A binder for this site on the PEGA domain-containing protein from Xanthocytophaga faced a problem of mixed chemistry. The site's strands and loop presented nonpolar side chains beside charged groups and exposed backbone, and covering a polar group costs energy unless a new partner replaces the water around it.

The target sequence was: MATPITISAFSDSGWVKVYINGDKVLHGSGTATIELDNGIHFLTYFVQGLPGDNYSVAIVDPPAELWAVKGNLKLNHTTGQHGITI

The starting binder, a nanobody, was: QVQLVETGGGLVQAGGSLRLSCVASGGSVTISAVGWFRQAPGKERDFVAGILFIGDRLYYQDSVKGRFTISRDNAKNTVYLQMNSLKPEDTAVYYCKAGVTDRRNGGVSYHVWGRGTLVTVSS

This is the structural model for those sequences.
Amino acid sequence: MATPITISAFSDSGWVKVYINGDKVLHGSGTATIELDNGIHFLTYFVQGLPGDNYSVAIVDPPAELWAVKGNLKLNHTTGQHGITI
Amino acid sequence: QVQLVETGGGLVQAGGSLRLSCVASGGSVTISAVGWFRQAPGKERDFVAGILFIGDRLYYQDSVKGRFTISRDNAKNTVYLQMNSLKPEDTAVYYCKAGVTDRRNGGVSYHVWGRGTLVTVSS
Repeated sequence: MATPITISAFSDSGWVKVYINGDKVLHGSGTATIELDNGIHFLTYFVQGLPGDNYSVAIVDPPAELWAVKGNLKLNHTTGQHGITI
Repeated sequence: QVQLVETGGGLVQAGGSLRLSCVASGGSVTISAVGWFRQAPGKERDFVAGILFIGDRLYYQDSVKGRFTISRDNAKNTVYLQMNSLKPEDTAVYYCKAGVTDRRNGGVSYHVWGRGTLVTVSS
């Protein structure tokens, strides 16, 4: 059984990358939908830019998996990870 | 350690109202989304309503639209579910689920569940 997950990402510079289980699903600001099987998955994101740049990464669908990160860069980059259980 | 606690459950007659609260405590965490779920005896846990804090995007299951309202109070670090026009089929244990980021662990995030609050709607 696969669940479609919609991921949205944004950065002022446009340098944002999002990975699920090591596979890139987004390169640049935008939206992608991928299907995840039951089990544990990891979303990893990387943002590069200038100090002060705004960024966000979110799961916007399905409602059962909603999550987001929003911030601004303190240095020229940031990274993070989010665990997803389907 | 992040903990979610649901409050506001209880017994109410059909047509009545209840307001559930989901309060997050513990740790140095940021909450980014909250969902309410319910589970009746012998049933699977079903999504009820959700809020994504970016843009305050709201989500409702069709069966509760117009009757339930999800909202949040940033000052109290609390998310509410206002349940109006309650029906016996709304009887369930209600759980909140939050998307959280733990700033001390390099920005790692995950979901946390509350332990539930019982709502009983009598005929």

Residues are numbered sequentially along each chain, not by an antibody scheme. All structures and binding effects described here were computed predictions, not experimental observations.

The first variant, S109M, replaced a CDR3 serine that packed against and hydrogen-bonded to target Trp67 and His82, while pairing its backbone with target Gln81 and Gly83. Predicted binding was greatly reduced, and no reliable pose emerged. Methionine probably could neither fit the space nor replace the hydroxyl.

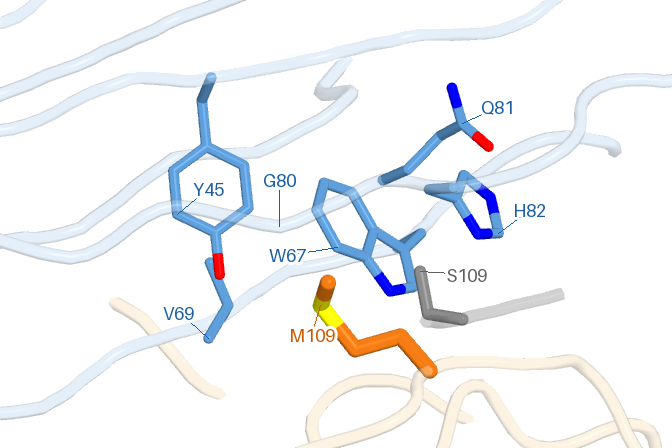
S109M near target Trp67, Gln81 and His82, with the old side chain gray, the new one orange and target residues blue. Each close-up shows one of several predicted models, with close polar atoms joined by dashes; the text counts only contacts that most of the models share.

In CDR2, Y59F altered a tyrosine that hydrogen-bonded to the backbone of target Val60 and lay against Pro63 and Leu66. The variant ranked far worse and could not be placed confidently. Only the hydroxyl had been removed, suggesting that its hydrogen bond was an anchor.

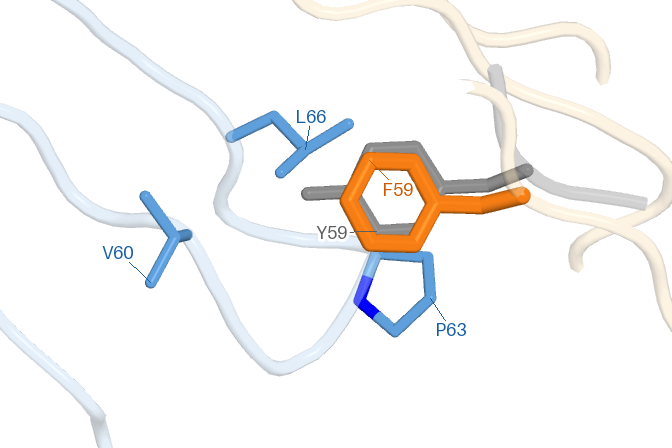
Y59F beside target Val60, Pro63 and Leu66.

L52Q/H111N changed a CDR2 leucine resting on target Val60, Leu66 and Trp67, and a CDR3 histidine that touched target Glu65 and hydrogen-bonded to the Leu66 backbone. Predicted binding fell sharply, leaving the pose uncertain. A polar amide may have suited the nonpolar patch poorly, although either change could have been responsible.

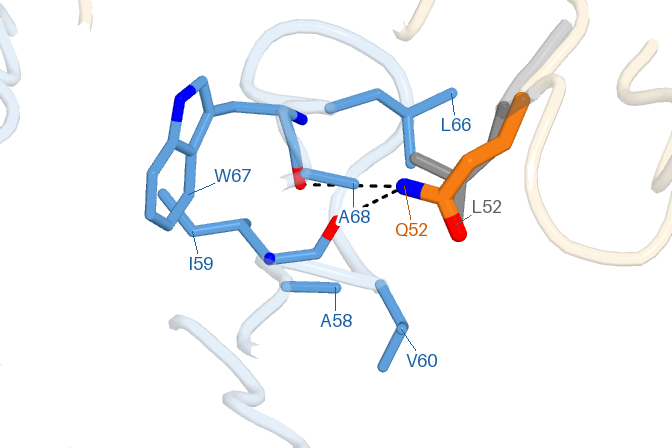
L52Q near target Val60, Leu66 and Trp67.

I54L moved the branch point of a CDR2 side chain that touched target Ala68 and Lys70. Predicted binding improved, and this variant became the running best. Leucine kept both contacts and also reached target Ser56, probably fitting the strand surface more fully.

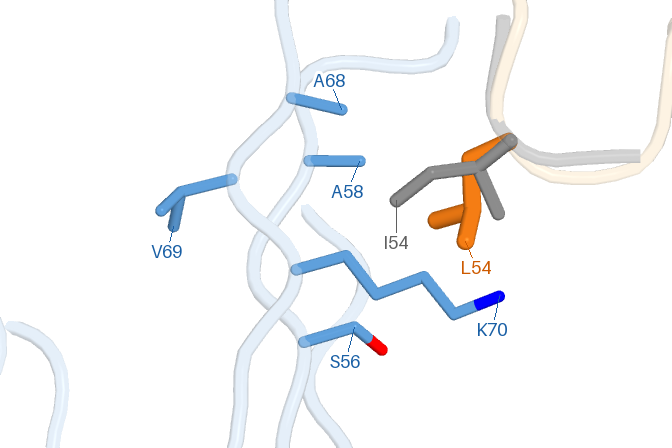
I54L with target Ser56, Ala68 and Lys70.

S32G/T101V altered a CDR1 serine that touched target Ala68 and hydrogen-bonded to its backbone, and a CDR3 threonine that grazed target Trp67 and Ala68. The pair ranked far below the running best, with no dependable pose. Loss of the serine's hydrogen bond was one plausible cause.

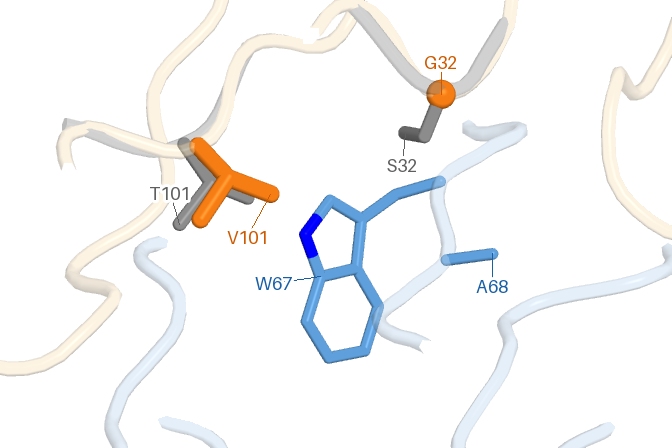
S32G/T101V laid onto the earlier pose, beside target Trp67 and Ala68.

Y59V/H111L replaced the binder side chains that hydrogen-bonded to the target backbone at Val60 and Leu66. Predicted binding was much reduced, and the complex was poorly defined. Neither new side chain could supply such a bond, which probably contributed.

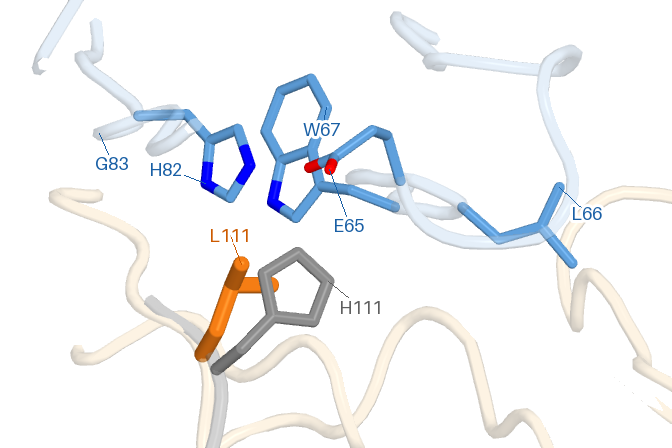
H111L near target Glu65, Leu66 and Trp67.

S109T added a methyl group to the binder serine beside target Trp67 and His82. It ranked worse. Threonine kept the hydrogen bonds to both and made one to the target Gln81 backbone, but lost the packing on His82 and the backbone pairing with Gln81 and Gly83. Branching apparently hindered the close approach of the two backbones.

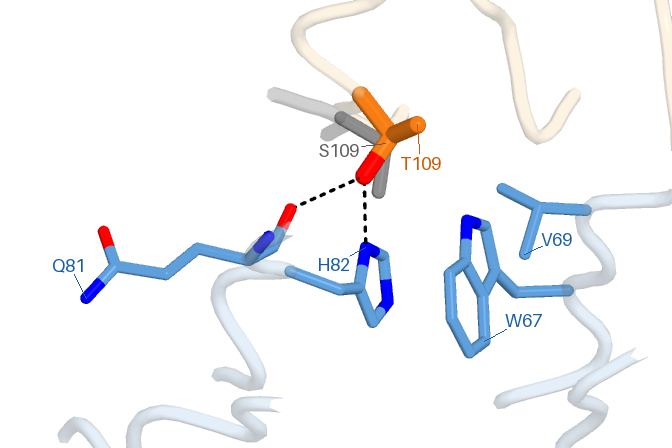
S109T with target Trp67, Gln81 and His82.

S109K put a long, charged side chain in place of that same closely held serine. Predicted binding dropped steeply. The nanobody adopted a different pose in which the lysine had no consistent partner, again suggesting that the original position lacked room.

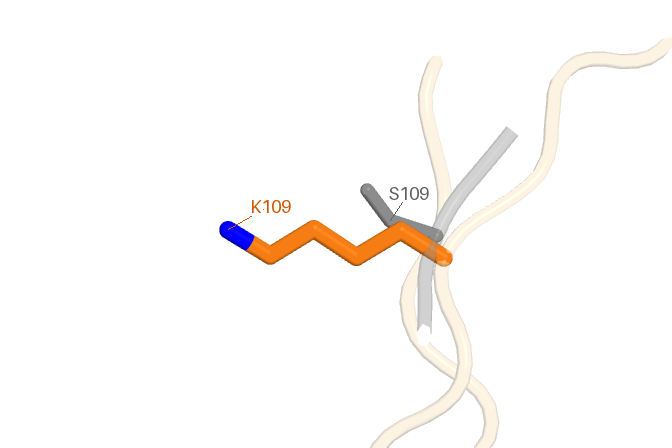
S109K, with the earlier binder laid onto the variant's pose and no target residues drawn.

L52Y/G107E enlarged the binder leucine on target Val60, Leu66 and Trp67, and added charge at a CDR3 glycine that only brushed target Gln81. This variant ranked far worse and gave no trustworthy pose. Crowding by the tyrosine was possible, but its effect could not be separated from the glutamate's.

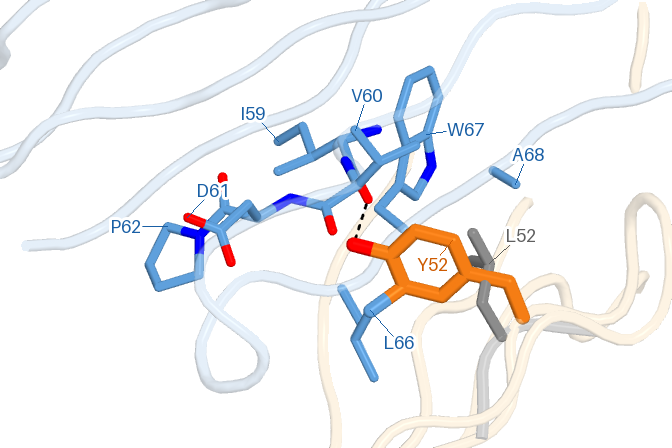
L52Y near target Val60, Leu66 and Trp67.

G107S changed only that glycine at the fringe of target Gln81. Predicted binding improved, and the change joined I54L in the running best. The serine hydrogen-bonded to the backbone of target Thr79 and paired its own backbone with Gln81, while binder Tyr110 gained a backbone hydrogen bond to target His82. Being less flexible than glycine, serine may have steadied CDR3 along this strand.

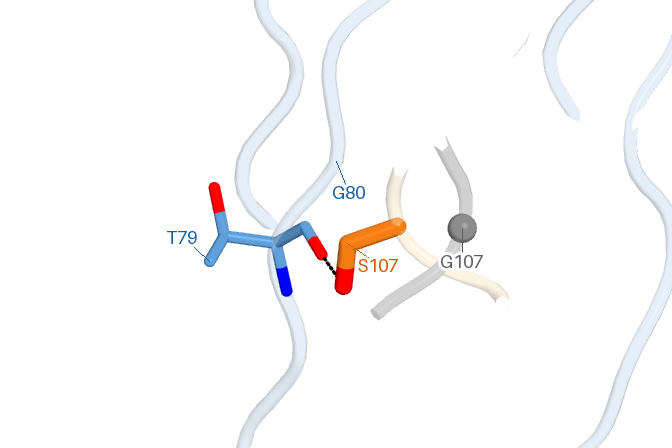
G107S beside target Thr79 and Gly80.

S32L/G99M placed larger nonpolar groups at the binder serine bonded to target Ala68 and at a CDR3 glycine that scarcely reached target Leu66. A large reduction in predicted binding followed, with no convincing pose. A lost hydrogen bond, added bulk or both could have accounted for it.

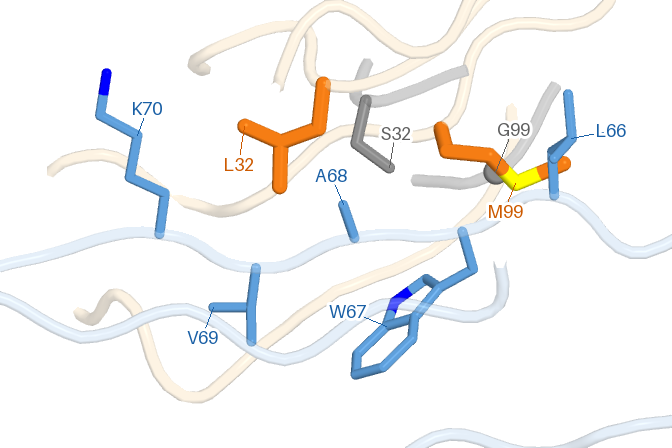
S32L/G99M near target Leu66, Trp67 and Ala68.

L54G/Y110I removed the binder side chain covering target Ser56, Ala68 and Lys70, and replaced the CDR3 tyrosine whose backbone bonded to target His82. The variant ranked far worse, and its placement was uncertain. Glycine probably left the patch uncovered, though the isoleucine may also have mattered.

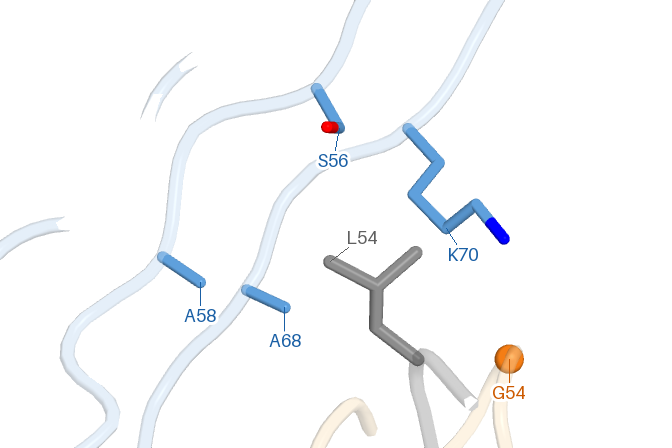
L54G with target Ser56, Ala68 and Lys70.

T101I exchanged the binder threonine lightly touching target Trp67 and Ala68 for a larger, nonpolar residue. Predicted binding was reduced. Isoleucine reached target Val69, but binder Tyr110 lost its backbone bond to target His82, so the new packing may have displaced another part of CDR3.

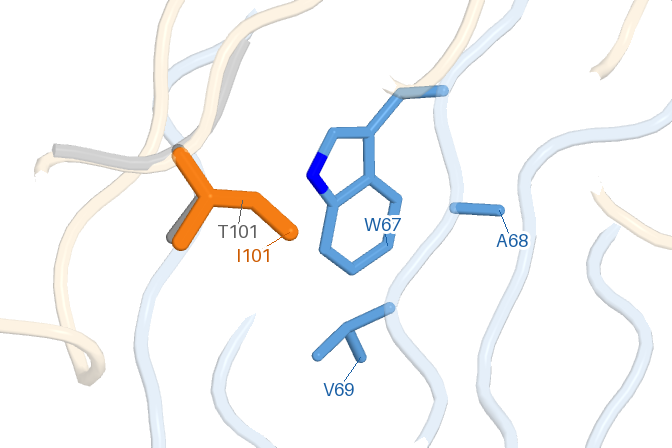
T101I beside target Trp67, Ala68 and Val69.

L52I/K97Q reshaped the binder leucine on target Val60, Leu66 and Trp67, and neutralized a CDR3 lysine that formed a salt bridge with target Glu65 and a hydrogen bond to the Ala64 backbone. It ranked far worse, without a reliable pose. Glutamine could not preserve the charge pair, and isoleucine may have packed less well, but neither effect was isolated.

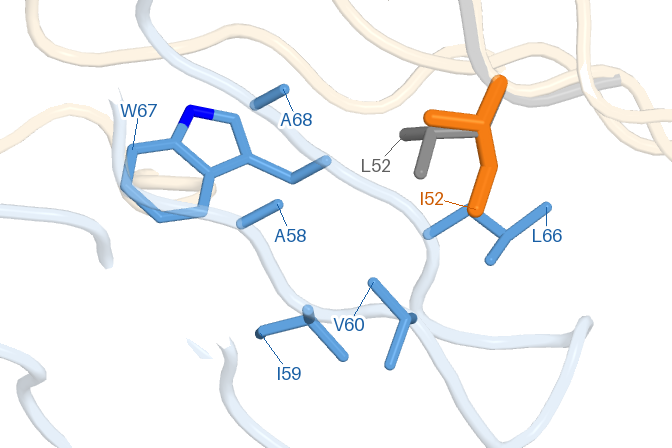
L52I laid onto the earlier pose, near target Val60, Leu66 and Trp67.

S32Y introduced an aromatic ring at the binder serine bonded to the target Ala68 backbone. Predicted binding declined. Tyrosine lay against target Leu66, Trp67 and Ala68 but lacked that bond. Binder Arg57 and Tyr59 gained contact with target Val60, whereas binder Phe37, Leu52 and Leu54 lost contact with target Ala64, Trp67 and Lys70, respectively. The ring seemed to shift the whole interface.

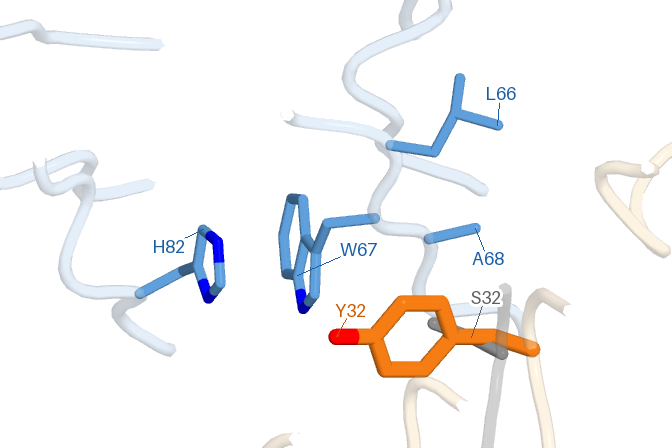
S32Y with target Leu66, Trp67 and Ala68.

G99P/G106P put prolines at two CDR3 glycines, which made marginal contact with target Leu66 and Tyr45, respectively. The variant ranked better, and both changes were kept. Binder Pro99 packed against target Trp67, while Pro106 made no lasting contact. Binder Ser109 gained a backbone bond to target His82 as binder Tyr110 lost its own. Ser109 also stopped packing on Trp67, and binder Ser107 lost its bond to target Thr79. These exchanges did not clearly explain the gain, although either proline may have stiffened the loop in a suitable shape.

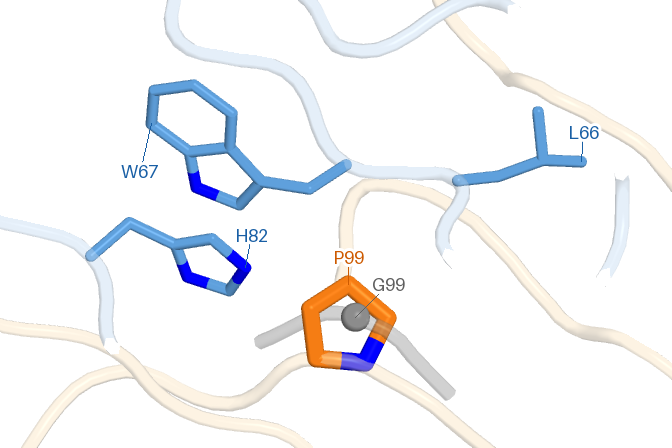
G99P near target Leu66, Trp67 and His82.

The best design overall carried I54L/G99P/G106P/G107S. It ranked far better than the start, and its interface was confidently predicted.

Its sequence was: QVQLVETGGGLVQAGGSLRLSCVASGGSVTISAVGWFRQAPGKERDFVAGILFLGDRLYYQDSVKGRFTISRDNAKNTVYLQMNSLKPEDTAVYYCKAPVTDRRNPSVSYHVWGRGTLVTVSS

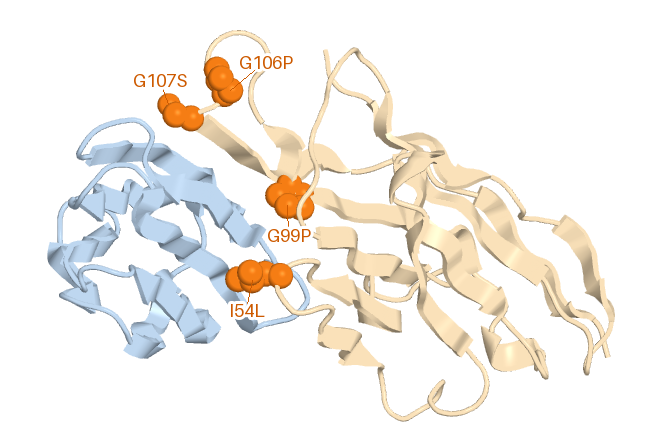
The final complex, with the target pale blue, the binder pale orange and the side chains of I54L/G99P/G106P/G107S as orange spheres.

The predictions favored a binder that satisfied the target's exposed backbone. Binder Ser107 and Ser109 paired with the target strand at Gln81 and Gly83, and serine outranked every larger residue tried at 109. Binder Tyr59 needed its hydroxyl, apparently for the target Val60 backbone. Binder Ser32, Lys97 and His111 supplied further bonds to the backbone, with Lys97 also matching the charge of target Glu65, although the last two were changed only alongside other positions.

For nonpolar packing, the predictions favored leucine at binder position 54 and, on the weaker evidence of paired changes, leucine at 52 and proline at 99, accompanied by proline at 106. They argued against extra bulk at binder positions 32, 101 and 109, and against trading a hydrogen bond for more nonpolar contact.